Biochemist: The target is a DUF2203 family protein, and its mostly helical site mixes acidic and basic side chains with a few hydrophobic ones. How does a nanobody compete with water for such a surface?

Target: MKGKIFTQAEASRAIPYLKRIATDAIASMKLIQRHGRAIANLRADDVLSQEEREEAIRQHEAKIEILEARIEDCRKELEPLGCFLDDPERGIIKFYGEMDSRIVYFTWKPGEPRVAFWHPMEKTYSDRQPIDGDEMLAGNTP

Starting nanobody, numbered sequentially along the chain: QVQLQESGGGLVQAGGSLRLSCAASGNTDILYRMGWYRQAPGKEREFVAAIKTGGSTNYADSVKGRFTISRDNAKNTVYLQMNSLKPEDTAVYYCASPRLGYWGQGTQVTVSS

Here is the predicted structure of the unmutated complex.
Amino acid sequence: MKGKIFTQAEASRAIPYLKRIATDAIASMKLIQRHGRAIANLRADDVLSQEEREEAIRQHEAKIEILEARIEDCRKELEPLGCFLDDPERGIIKFYGEMDSRIVYFTWKPGEPRVAFWHPMEKTYSDRQPIDGDEMLAGNTP
Amino acid sequence: QVQLQESGGGLVQAGGSLRLSCAASGNTDILYRMGWYRQAPGKEREFVAAIKTGGSTNYADSVKGRFTISRDNAKNTVYLQMNSLKPEDTAVYYCASPRLGYWGQGTQVTVSS
Repeated sequence: MKGKIFTQAEASRAIPYLKRIATDAIASMKLIQRHGRAIANLRADDVLSQEEREEAIRQHEAKIEILEARIEDCRKELEPLGCFLDDPERGIIKFYGEMDSRIVYFTWKPGEPRVAFWHPMEKTYSDRQPIDGDEMLAGNTP
Repeated sequence: QVQLQESGGGLVQAGGSLRLSCAASGNTDILYRMGWYRQAPGKEREFVAAIKTGGSTNYADSVKGRFTISRDNAKNTVYLQMNSLKPEDTAVYYCASPRLGYWGQGTQVTVSS
């Protein structure tokens, strides 16, 4: 794919395709967290034998491997759309856009009705600003 | 959210050693696989070493026998012990969980001849 530069409208039209991908990434991350917590608890467990503890850990690790592969699949599904998964935990998806003749990132996450925020490429999601005409959405972002 | 912060980089003479640290904070339960990657100027980022929570490790051929990755799960910190450093090891070193998309800001390692 040639490096596609999106308008706000073009990026917003992709949202129907993004919702399931972002939701799947978020769900997979939640499950990874649950398995990771279980491994941590097993490491602190002094009731099970070492062999029993290691076997239980291996079972959780196998689940995590599958879930990480699902995250990679989410990334692959976004590639033909020309956007990418920036933060699978929150389902943040970014696009290359343009502001004042400079390439920037446009951002979207589940729950936002359109692509409404941007930030310079040298900055991060936390520095995002409303695109002109979307200032009413700025108060809803974490 | 997960934040990764590297430390321990610097200038060292060839044959010397450095130990890099990567402190993880936030939702660290998701950090099953952690690794070190490096990028020299004008080159693509390349894999150096990785470690799973269970302790299994994997290394790039170029660093086997010289670099050791280790992990302190209680401190949520990953280490890279770099011995017998060579000028070609000069790079910015990144701590990362790349499948999940978490990367540190990087720490410079410069090996002088």

Structural biologist: By matching charges and burying nonpolar surface. All structures and outcomes here are computed rather than measured, so real binding may differ.

Biochemist: The binder's Asn27, in CDR1, hydrogen-bonds to target Gln33 and Glu89. Is N27K predicted to strengthen or weaken binding?

Structural biologist: Predicted to weaken it greatly. No reliable complex emerges. Despite the nearby acid, lysine may be too long to replace those bonds.

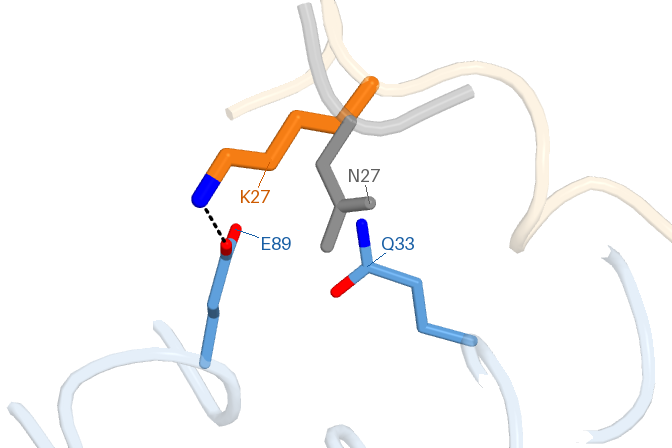
N27K beside Gln33 and Glu89, with the old side chain gray, the new one orange and target residues blue. The close-ups each come from a single predicted structure, whose polar contacts are dashed; a bond that most other predictions lack is treated as absent in the text.

Biochemist: Arg99, in CDR3, forms salt bridges with target Glu65 and Glu68. Tell me whether R99F leaves binding better or worse.

Structural biologist: Far worse in the prediction, with no trustworthy pose. Phenylalanine presumably leaves those acids short of a partner.

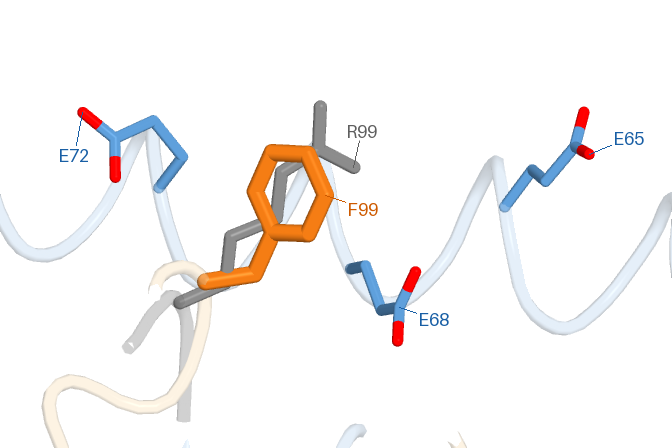
R99F with target Glu65, Glu68 and Glu72.

Biochemist: Arg33, in CDR1, pairs with the same two glutamates. Is R33F predicted to be an improvement?

Structural biologist: No, a large step backward. The docking becomes uncertain, suggesting that one arginine cannot cover for the other at this acidic patch.

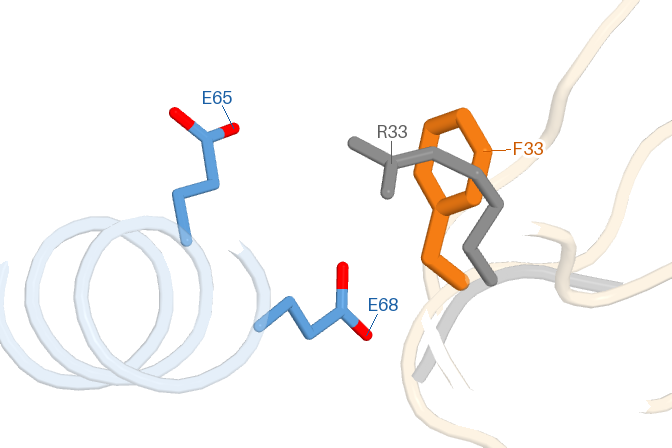
R33F with target Glu65 and Glu68.

Biochemist: Thr53, in CDR2, has a backbone hydrogen bond to target Arg43. Would T53S be a step backward?

Structural biologist: No, a predicted step forward, and it becomes the current lead. Serine drops a methyl group and keeps the bond, while the binder's Asn27 stops resting against target Glu89. These contacts don't explain the gain.

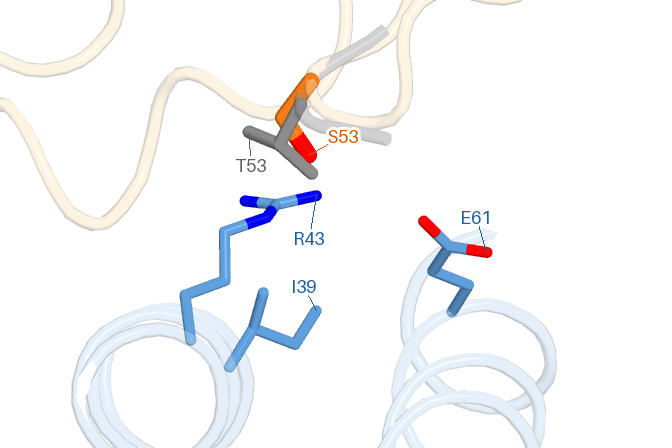
T53S with target Ile39, Arg43 and Glu61.

Biochemist: Asn27 still bonds to target Gln33 and Glu89. Leu100, in CDR3, lies against target Met29 and Ile71, with a backbone bond to Arg75. Up, down or flat: binding after N27P/L100Q?

Structural biologist: Predicted sharply down, with no convincing complex. Proline removes a hydrogen-bonding amide, and glutamine brings polarity to a hydrophobic contact. Either could be responsible.

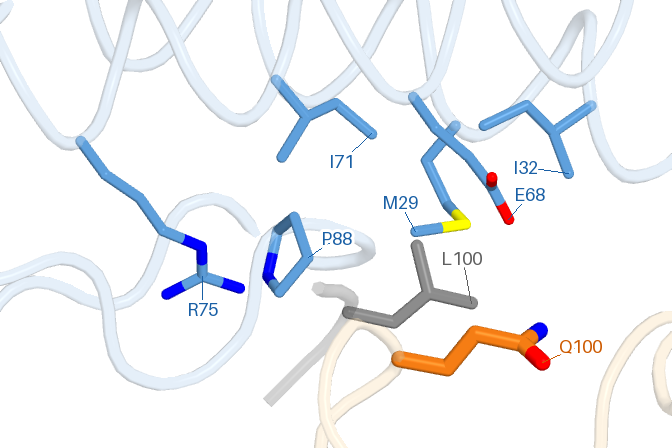
The L100Q swap with target Met29, Ile71 and Arg75.

Biochemist: What would you expect from L100D alone, replacing that leucine beside target Met29 and Ile71?

Structural biologist: Probably much weaker binding. The model cannot place the binder reliably. Aspartate likely loses the hydrophobic contact, and target Glu68 may repel it.

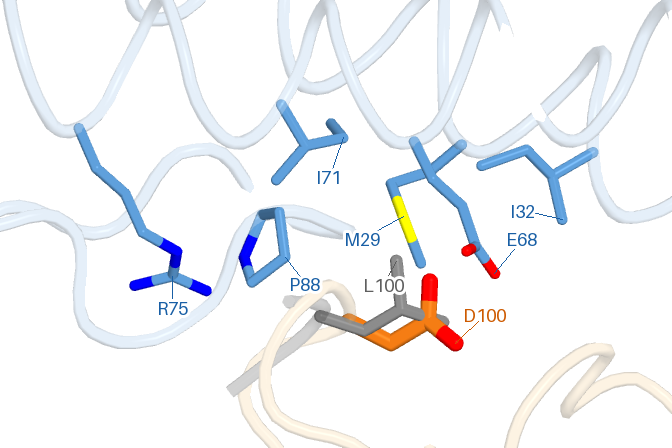
L100D laid onto the earlier design's pose, near target Met29, Glu68 and Ile71.

Biochemist: L100K puts the opposite charge at that same contact. Is it predicted to strengthen or weaken binding?

Structural biologist: Predicted to weaken it severely, again without a dependable pose. Since both charges fare badly, this spot seems to favor a nonpolar side chain.

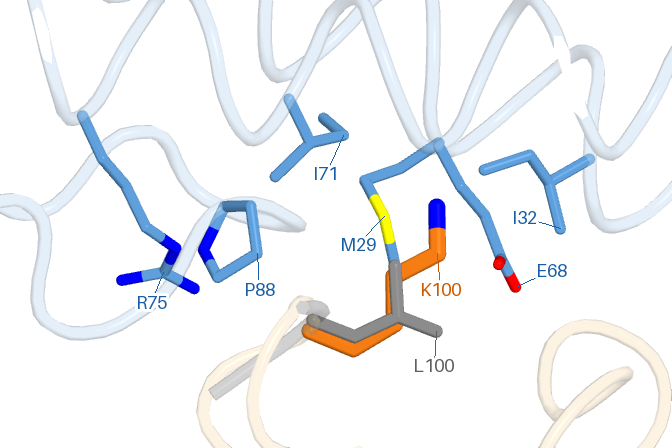
L100K laid onto the earlier design's pose, near target Met29, Glu68 and Ile71.

Biochemist: Ser53 has its backbone bond to target Arg43. Tell me whether S53D binds better or worse than the current lead.

Structural biologist: Neither; predicted binding is about equal, so serine stays. Aspartate forms a salt bridge with target Arg43 but sits near the like-charged Glu61. The binder's Gln1 also loses a hydrogen bond to target Asp87, and its Tyr32 loses bonding and packing with target Glu65. Gains and losses plausibly cancel.

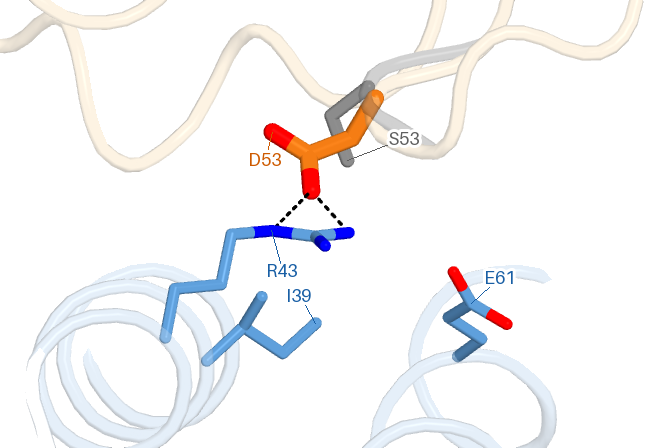
S53D with target Ile39, Arg43 and Glu61.

Biochemist: Thr28, in CDR1, makes no persistent contact with the target. Is the T28V variant predicted to improve on the current lead?

Structural biologist: Yes, an improvement, and it is carried forward. Valine makes no lasting contact either, so the interface offers no explanation. Trading a hydroxyl for a methyl might influence the loop's shape.

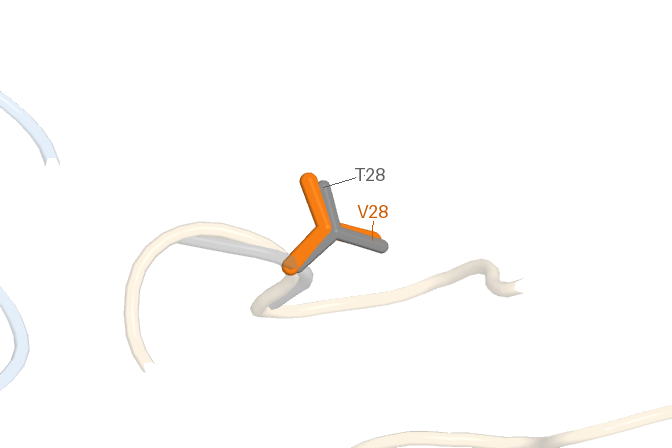
T28V, with no target residue close enough to draw.

Biochemist: Leu100 now touches target Met29 and keeps its backbone bond to Arg75. Tyr102, also in CDR3, hydrogen-bonds to target Glu89. Would L100I/Y102K be a step backward?

Structural biologist: No, a predicted step forward, and both swaps join the current lead. Ile100 stays against target Met29, and Lys102 forms salt bridges with target Asp87 and Glu89. The backbone bond to target Arg75 passes from binder position 100 to Pro98. The binder's Gln1 and Gly54 lose backbone bonds to target Glu89 and Glu61 respectively, and its Arg99 loses the bridge to Glu65. New charge pairing with preserved hydrophobic contact may outweigh those losses, but neither swap can be credited alone.

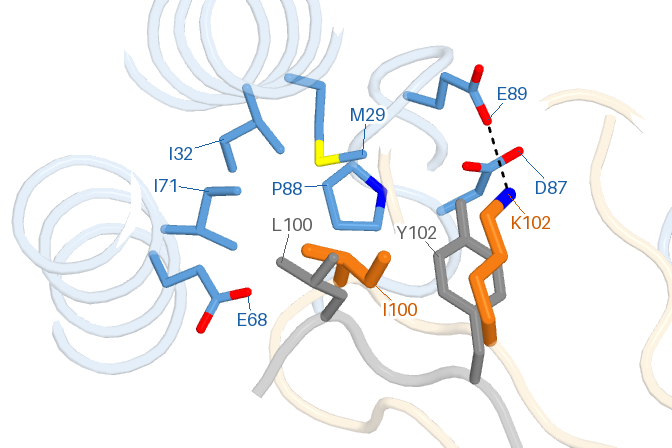
L100I/Y102K with target Met29, Ile71, Asp87 and Glu89.

Biochemist: Arg33 still bridges target Glu65 and Glu68. Up, down or flat after R33P?

Structural biologist: Far down, by prediction, with no well-defined binding mode. Like phenylalanine, proline removes the charge, which is the likely common cause. It may also distort the backbone.

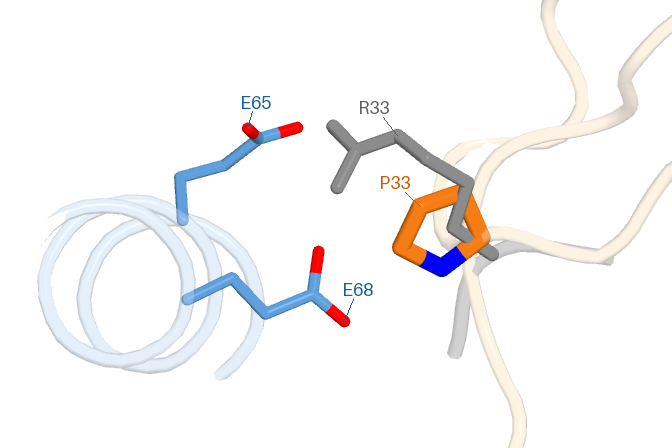
R33P laid onto the earlier design's pose, near target Glu65 and Glu68.

Biochemist: Ser53 bonds to target Arg43, and Ile100 leans on target Met29. What would you expect S53A/I100N to do?

Structural biologist: Probably weaken binding a great deal. No credible pose is found. Alanine could keep a backbone bond, so I suspect the polar asparagine, though this pair doesn't separate the two.

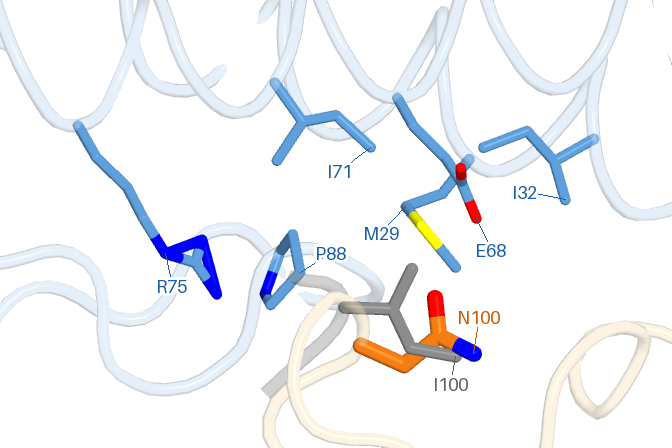
The I100N swap with target Met29, Ile32 and Ile71.

Biochemist: Gly101, in CDR3, only grazes target Arg75, Asp86 and Pro88. Is G101I predicted to strengthen or weaken binding?

Structural biologist: Predicted to weaken it drastically, leaving the binder's placement unresolved. There may be no room for a branched side chain, or the loop may need glycine's backbone freedom.

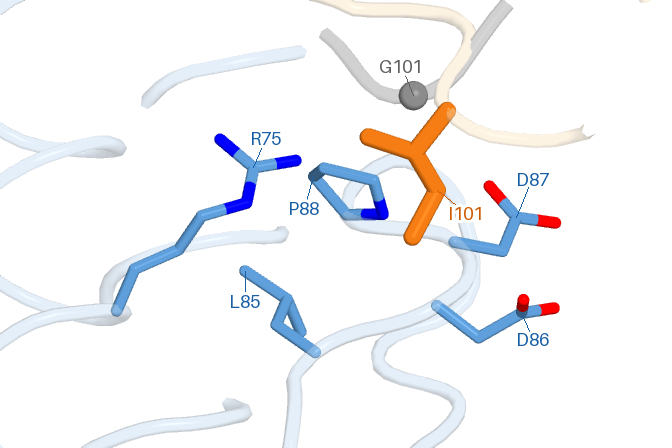
G101I laid onto the earlier design's pose, near target Arg75, Asp86 and Pro88.

Biochemist: Arg99 now lies along target Glu68 and Glu72, with a salt bridge to Glu68 and a backbone bond to Arg75. Does R99H leave binding better or worse?

Structural biologist: Much worse, as modelled. Histidine keeps only the backbone bond. Elsewhere, the binder's Asn27 and Gly54 regain hydrogen bonds, but its Asp29, Ile30 and Tyr32 lose interactions with target Gln33, Ile32 and Glu65 respectively. Shorter and mostly neutral, histidine probably shares phenylalanine's problem here: it lacks arginine's reach and charge.

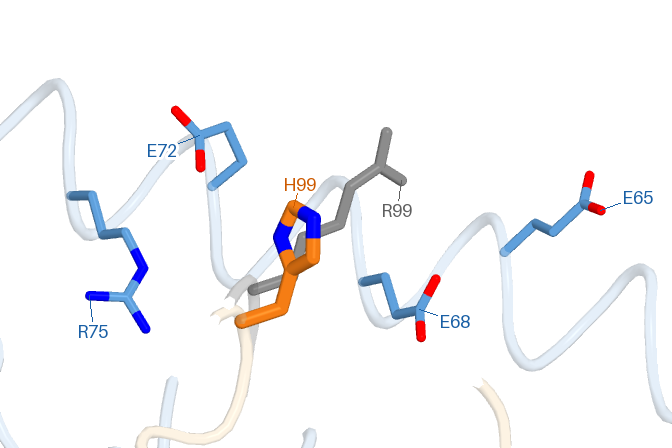
R99H with target Glu65, Glu68, Glu72 and Arg75.

Biochemist: In CDR3, Pro98 has a backbone bond to target Arg75, and Ile100 touches target Met29. Is P98A/I100Q predicted to be an improvement?

Structural biologist: No, a big step backward, with no reliable arrangement of the complex. Alanine may loosen the loop, and glutamine may suit the hydrophobic patch poorly. Their effects can't be separated.

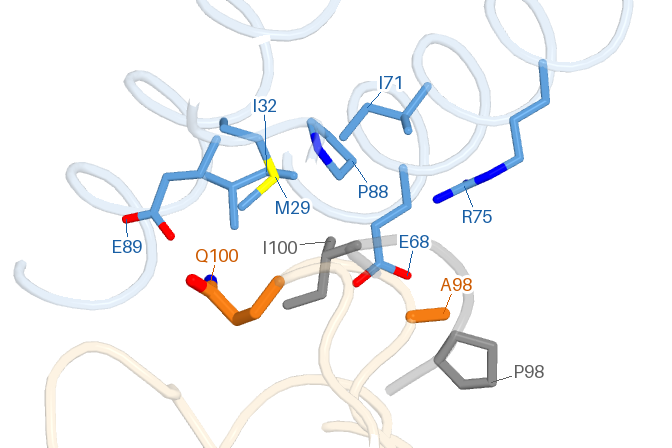
P98A/I100Q laid onto the earlier design's pose, near target Met29, Ile71 and Arg75.

Biochemist: Which design comes out best overall?

Structural biologist: The one carrying T28V/T53S/L100I/Y102K. It is predicted to bind far better than the starting nanobody, and its interface is modelled with confidence.

Final sequence: QVQLQESGGGLVQAGGSLRLSCAASGNVDILYRMGWYRQAPGKEREFVAAIKSGGSTNYADSVKGRFTISRDNAKNTVYLQMNSLKPEDTAVYYCASPRIGKWGQGTQVTVSS

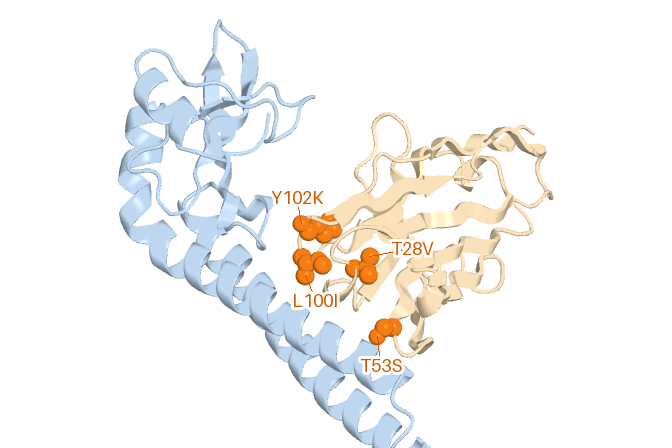
The final complex, with the target pale blue, the binder pale orange and side chains that differ from the start as orange spheres.

Biochemist: So what does this target want from a binder?

Structural biologist: The predictions favor long, positive side chains facing its acids. The binder's Arg33, Lys52 and Arg99 serve the target's Glu65 and Glu68 patch, while Lys102 pairs with target Asp87 and Glu89. With the charges reversed, the binder's Asp29 meets target Arg37.

They also favor hydrophobic contact around target Met29, supplied by the binder's Ile30 and by isoleucine or leucine at 100. The binder's Tyr32 covers target Glu61, Ile64 and Glu65, and its Asn27 hydrogen-bonds to Glu89. Backbone bonds secure target Arg43 and Arg75. Serine at binder position 53 and valine at 28 are preferred to threonine, for unclear reasons.

The predictions argue against replacing Arg33 or Arg99 with uncharged residues, putting lysine at 27, making position 100 polar or charged, and adding bulk at Gly101. A new salt bridge may also bring no net gain when a like charge sits beside it.